The target is a thioredoxin family protein from Bdellovibrionales. Its binding site spans exposed strands and the loops and helices beside them, and the binder is a helical miniprotein of 92 residues. All structures and binding effects described here are computed, not measured.

Target sequence: MALHPIFQDFPMPQLRPQNFDEFTQTDDGKIVAVFFWGHNCPNCDVAKRMIHQEMESYRAFGFQWYHVNTYEDADLGTRFGLHGIPTFLFFKNRRLLGRATSFPGHDEFLGVLETLRKKHA

Starting binder sequence: DAKARLRRALDQLVDALRNPSEDNLRRLYRYQDRFVQALNDYGRSQGYSSPLDEAGKEIYKALVFDPDDEDDIAAAVAFLTSDEVQRALFGQ

Backbone model:
């Protein structure tokens, strides 16, 4: 299946079980955001479209973004106890800062990112 | 109904936030996911595409907390149990 252009355009590299810890457990002071999604997920499709449409606003936070396809790598979803997609996990300095469940819309999701930046950046 | 499910999901989430344990993170995230789903279901039942307007925005921000930070947890509980949230969600 073809990936949504957001993953290449943003970019958001894909994480797999074998490299997940390497890229999410860094000490460089950046917040890492991981976008968990899957197929047949209308709210995931909304998230992809809205983030792609407003890409400059999201990139401006300076977070490092990755994605996980939960259909390919169900073990990563199980590891974090995901009960729904999309889900966004946020890490910094090897610590899980929190998660955002579902994509409620552009303004609401930017508010989440602002809160994370204020508290942890 | 959707409103009743939202009330139960909120109560379960608040209870999980107040009672930490070693297994608490997985239960906490399960209850958080259920609450978000109940909130979205209720918003849809009220004829709209996202959780209730301004209350929904503040609730989503309050749900992004550091589970190891007691001040974050206390702030989340205080907000979720506030008169403002109760009135916005349940009309009381």
């Amino acid at each position: 299946m073809a990936l949504h252009p957001i993953f290449q355009d943003f970019p958001m590299p894909q994480l797999r079980p074998q490299n997940f810890d390497e890229f999410t457990q860094t000490d460089d002071g950046k917040i890492v955001a991981v976008f968990f999604w899957g197929h047949n997920c209308p709210n995931c499709d909304v998230a992809k479209r809205m983030i792609h449409q407003e890409m400059e606003s999201y990139r401006a936070f300076g977070f490092q973004w990755y994605h996980v396809n939960t259909y390919e790598d169900a073990d990563l979803g199980t590891r974090f106890g995901l009960h729904g997609i999309p889900t966004f996990l946020f890490f910094k300095n090897r610590r899980l800062l929190g998660r955002a469940t579902s994509f409620p819309g552009h303004d609401e999701f930017l508010g989440v990112l602002e809160t994370l930046r204020k508290k942890h950046a | 109904d959707a409103k009743a499910r939202l009330r139960r999901a909120l109560d379960q989430l608040v209870d999980a936030l107040r009672n930490p344990s070693e297994d608490n993170l997985r239960r906490l995230y399960r209850y958080q996911d259920r609450f978000v789903q109940a909130l979205n279901d209720y918003g849809r039942s009220q004829g709209y595409s996202s959780p209730l307007d301004e209350a929904g925005k503040e609730i989503y921000k309050a749900l992004v907390f550091d589970p190891d930070d007691e001040d974050d947890i206390a702030a989340a509980v205080a907000f979720l149990t506030s008169d403002e949230v109760q009135r916005a969600l349940f009309g009381q």

In the starting model, binder helix 2 lies against target His83, Arg99 and Thr101, while helix 3 and the following loop cover target Pro104, Val112 and Leu116. Each mutant is compared with the template, the best design so far.

Against the starting template, Q32E/N40R wins by a wide margin on predicted affinity. In binder helix 2, Gln32 only grazes target Arg99, whereas Glu32 forms a salt bridge with it. Arg40 gives up the hydrogen bond from Asn40 to target Ser102 and merely skirts that loop. The new charge pair plausibly explains the gain, though neither substitution is tested alone. This mutant becomes the template.

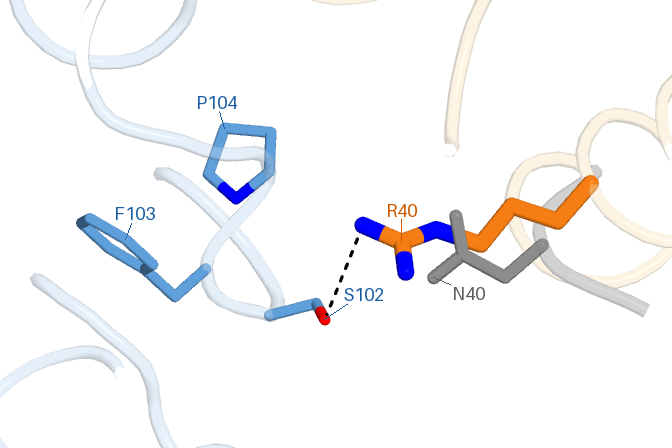
N40R near target Ser102, Phe103 and Pro104, with the old side chain gray, the new one orange and target residues blue. In every panel, a dashed line is a polar contact in that particular model; a bond that most other predictions lack is treated as absent in the text.

For R40Y/D72N, computed affinity declines sharply, and no reliable complex is obtained. Tyrosine removes the charge at binder position 40, while asparagine in helix 4 cannot keep the salt bridge from Asp72 to target Lys119.

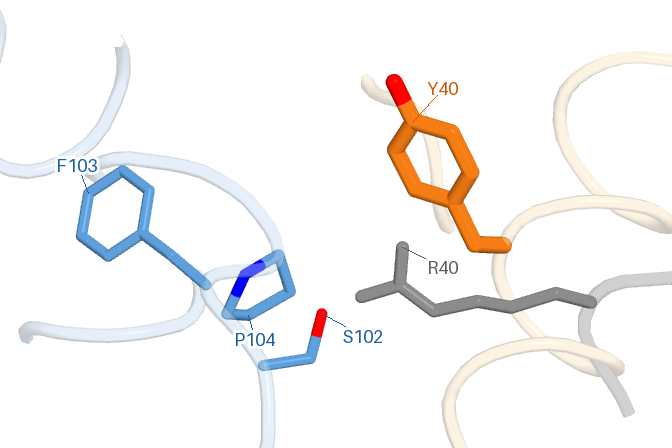
R40Y near target Ser102, Phe103 and Pro104.

Relative to the template, D33N/R40N is predicted to strongly disfavor complex formation. Binder Asp33 pairs with target Arg99 and hydrogen-bonds to Thr101; asparagine has its shape but lacks its charge. Because Asn40 is tolerated in the starting design, suspicion falls on position 33, although the mutant's placement is uncertain.

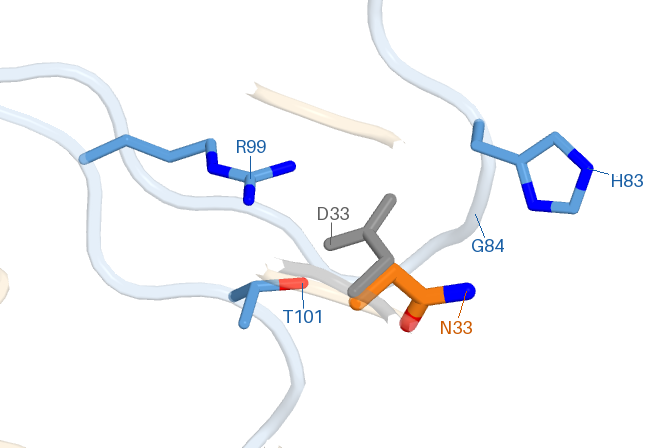
D33N, laid onto the template's pose, with target His83, Gly84, Arg99 and Thr101.

Modelled binding strength for L63R/D69T is far lower than for the template, and the docking is unreliable. Threonine cannot maintain the salt bridge from binder loop residue Asp69 to target Arg95. Arginine replaces a helix 3 leucine that brushes target Arg99, so like charges may also repel.

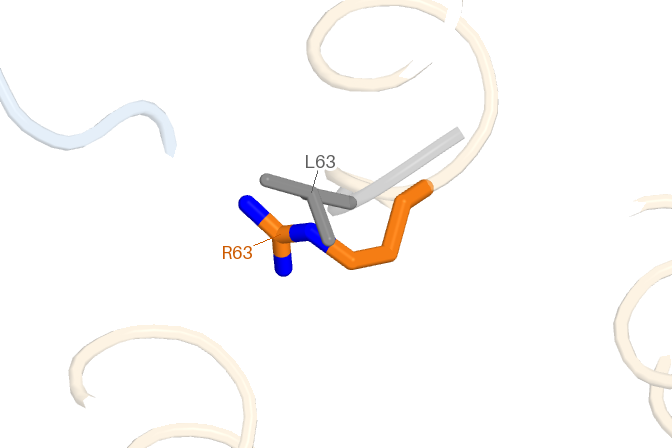
L63R, with no target residue close enough to be drawn.

R40Y/K61E appears in the predictions to impair binding severely, leaving no trustworthy pose. Binder Lys61 in helix 3 rests on target Gly111 and Val112, and glutamate would put a shorter, acidic chain near target Glu108. The accompanying Tyr40 could equally be responsible.

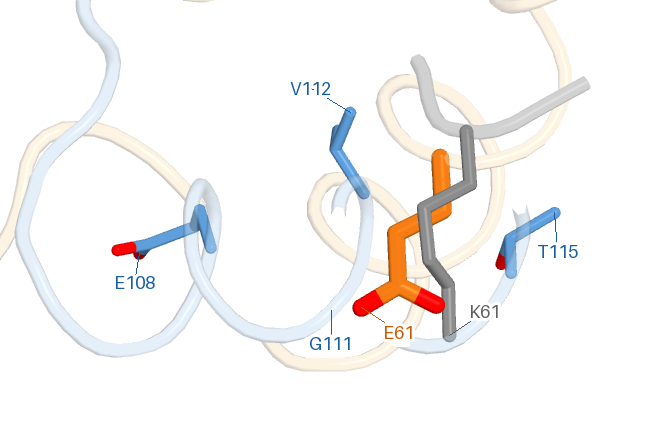
K61E with target Glu108, Gly111, Val112 and Thr115.

For V36F/L63Q, predicted affinity falls relative to the template. Binder Val36 sits against target Thr101, a contact the larger phenylalanine scarcely retains. Gln63 reaches target Ala100 and hydrogen-bonds to the Thr101 backbone, but binder Tyr60 loses its own bond to that backbone, and Lys61 leaves target Val112. The new contacts seem not to repay those lost.

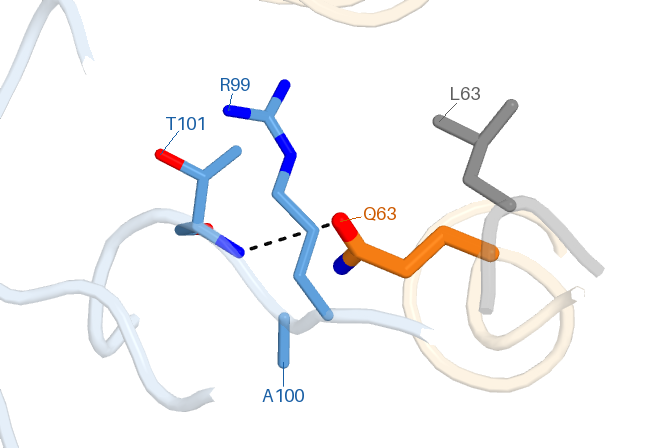
L63Q with target Arg99, Ala100 and Thr101.

Against the template, K57L/D69Y loses heavily on computed affinity. Leucine removes a helix 3 positive charge lying against target Glu108, and tyrosine removes the acid paired with target Arg95. Both changes discard complementary charge, which may be why no dependable complex emerges.

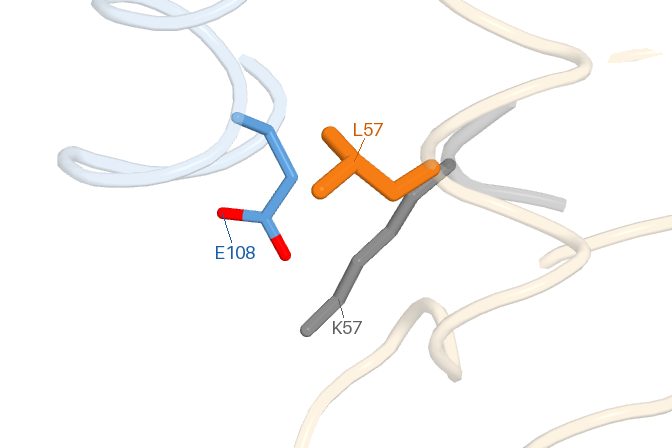
K57L beside target Glu108.

For R40G/D66H, modelled affinity declines steeply, and the binding mode is unresolved. Binder loop residue Asp66 forms a salt bridge with target Arg95 and a backbone-to-backbone hydrogen bond with Leu97. Histidine lacks the negative charge, while glycine at position 40 may loosen helix 2.

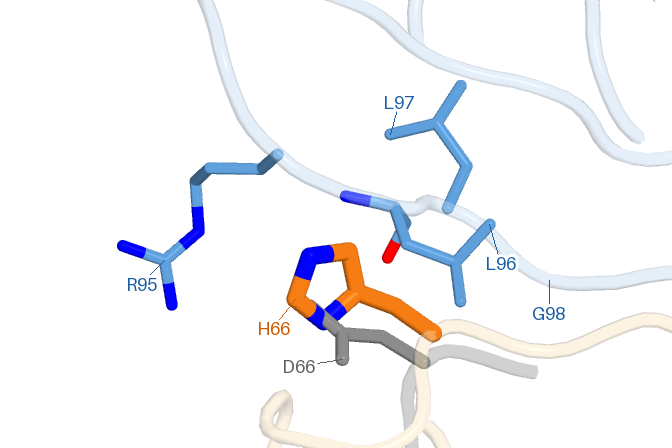
D66H with target Arg95, Leu96, Leu97 and Gly98.

Relative to the template, L63A/F65A is expected to greatly disfavor complex formation, and it cannot be placed reliably. Binder Leu63 and Phe65 make only marginal contact with the target strand from Leu97 to Arg99, so lost contacts hardly explain this. Their bulk may instead support the binder's own helix 3 and loop.

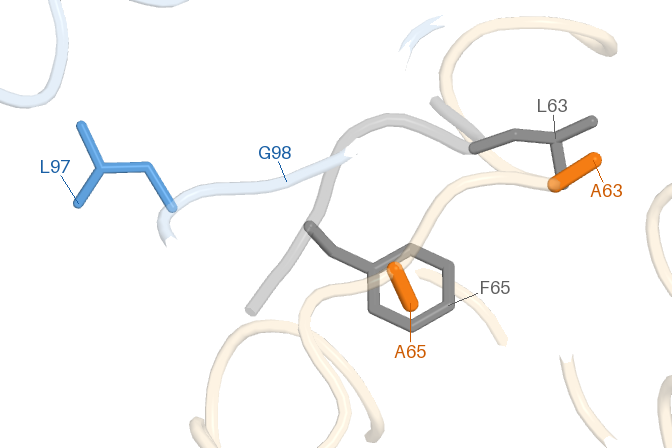
L63A/F65A, laid onto the template's pose, with target Leu97 and Gly98.

Predicted binding strength for Y29L/D69E is much lower than for the template, with no credible docked structure. Binder Tyr29 lies against target Leu82 and Arg99, a space that leucine may fill poorly. Glu69 keeps its charge, but the extra length could misalign the pairing with target Arg95.

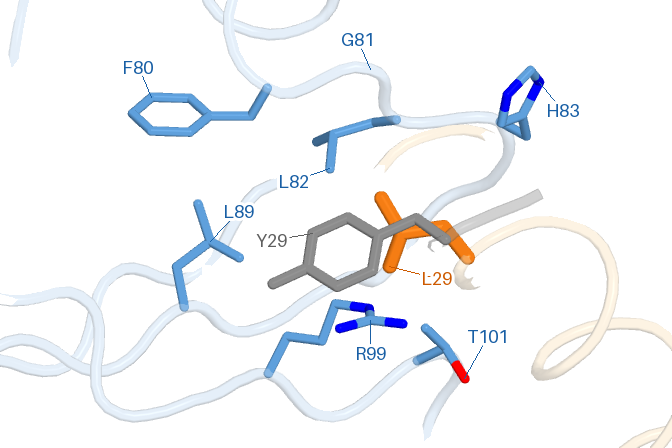
Y29L with target Phe80, Gly81, Leu82, His83, Leu89, Arg99 and Thr101.

E32H/D72N is predicted to impair binding greatly, and its pose is uncertain. The substitutions remove the binder acids paired with target Arg99 and Lys119. The starting design docks without an acid at position 32, which points toward Asn72 or a poor fit of histidine.

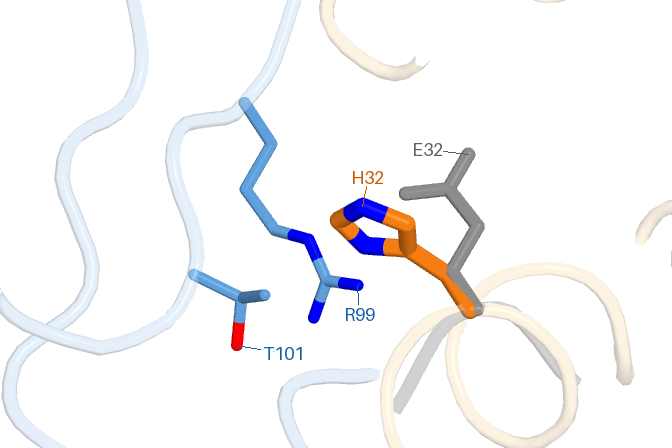
E32H, laid onto the template's pose, with target Arg99 and Thr101.

For R26N/Y60N, computed affinity falls far below the template's, and no convincing complex forms. Binder Arg26 hydrogen-bonds to the target Thr78 backbone. Binder Tyr60 bonds to the backbone of target Thr101 and Ser102 while nestling against Pro104 and Val112. Asparagine is probably too short for either role.

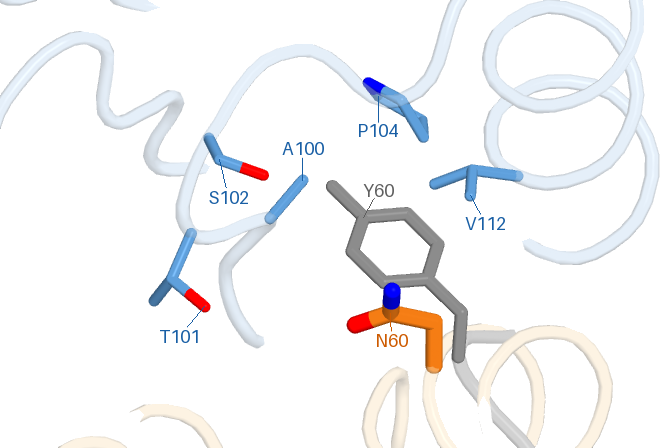
Y60N with target Ala100, Thr101, Ser102, Pro104 and Val112.

Against the template, R30Y/D72E wins on predicted affinity. Binder Arg30 has no persistent target contact in the template, whereas Tyr30 settles against target His83, and Glu72 preserves the salt bridge to target Lys119. Added aromatic packing is a likely contributor, though the longer acid may also help. This mutant becomes the template.

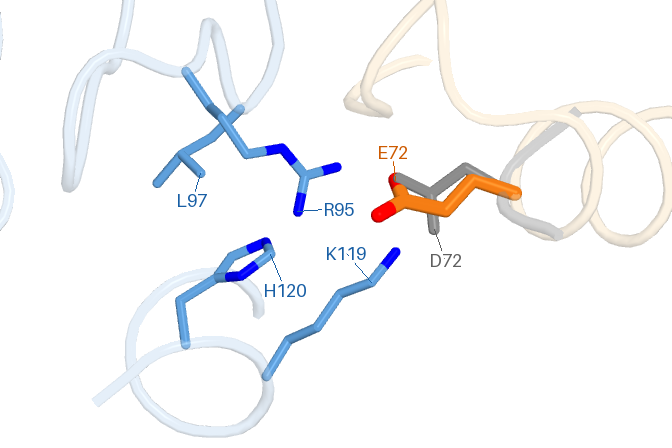
D72E with target Arg95, Leu97, Lys119 and His120.

For K3E/P51G, modelled affinity improves. Neither Glu3 in binder helix 1 nor Gly51 in the loop before helix 3 holds a target contact, and Pro51 only skims target Pro104 and Glu108. Binder Arg40 and Leu52, however, now close onto target Pro104, perhaps because glycine lets the loop relax. Both substitutions are carried into the template.

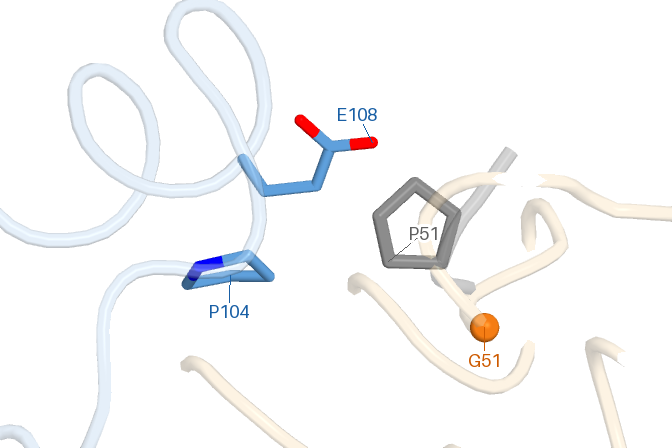
P51G near target Pro104 and Glu108.

Relative to the template, D33V/K61A is predicted to strongly disfavor complex formation. Binder Val33 still touches target Thr101 but loses the hydrogen bond to it and the salt bridge with Arg99. Binder Ala61 keeps target Val112 but no longer reaches Gly111. Helix 2 contacts also rearrange, with Leu25 leaving target Phe80 and Val36 leaving target Thr101. As with D33N, the missing carboxylate is a plausible cause.

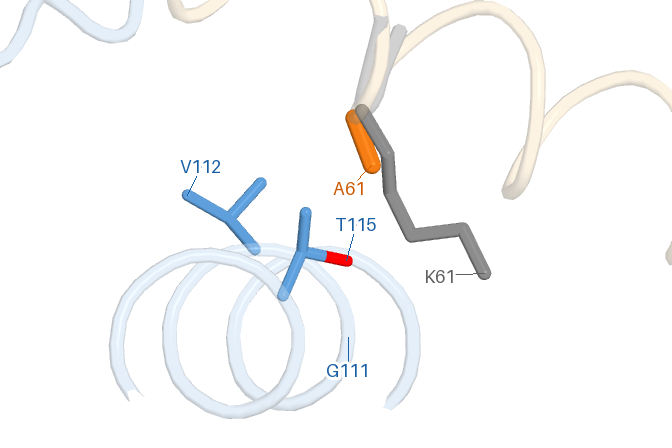
K61A with target Gly111, Val112 and Thr115.

Computed binding strength for L52F/Y60H is far lower than for the template. Binder Phe52 abandons the contacts of Leu52 with target Pro104 and Glu108. Binder His60 touches both, but loses target Val112 and the hydrogen bonds from Tyr60 to the target backbone. Together with Y60N, this suggests that tyrosine's reach matters, although neither mutant isolates it.

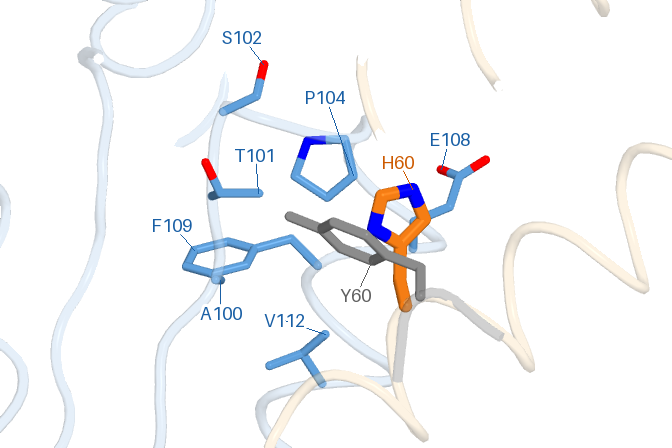
Y60H with target Ala100, Thr101, Ser102, Pro104, Glu108, Phe109 and Val112.

The best design overall is K3E/R30Y/Q32E/N40R/P51G/D72E, which has a confidently modelled interface and is predicted to bind far better than the starting binder.

Final binder sequence: DAEARLRRALDQLVDALRNPSEDNLRRLYYYEDRFVQALRDYGRSQGYSSGLDEAGKEIYKALVFDPDDEDEIAAAVAFLTSDEVQRALFGQ

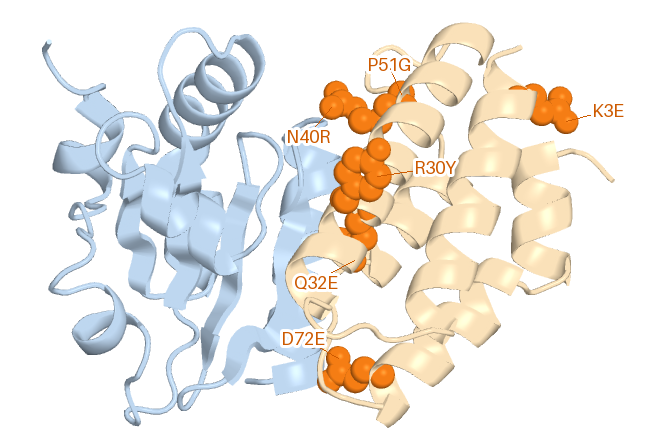
The final complex, with the target pale blue, the binder pale orange and side chains that differ from the start as orange spheres.

Although paired substitutions leave individual contributions uncertain, the predictions favor a binder that answers the target's basic residues with acids: Glu32 and Asp33 for target Arg99, Asp66 and Asp69 for Arg95, and Glu72 for Lys119. They favor aromatic packing by binder Tyr29 and Tyr30 at target Leu82 and His83, and by binder Tyr60 between target Pro104 and Val112, where it also bonds to the backbone. Compact aliphatic side chains suit binder positions 36, 52 and 64, the last lying against target Ala100, Val112 and Leu116. Long basic side chains at binder positions 40, 57 and 61 and a flexible Gly51 complete the preferred interface. The predictions argue against neutralizing the acids, shrinking Tyr29 or Tyr60, placing phenylalanine at 36 or 52, and trimming Leu63 and Phe65 together.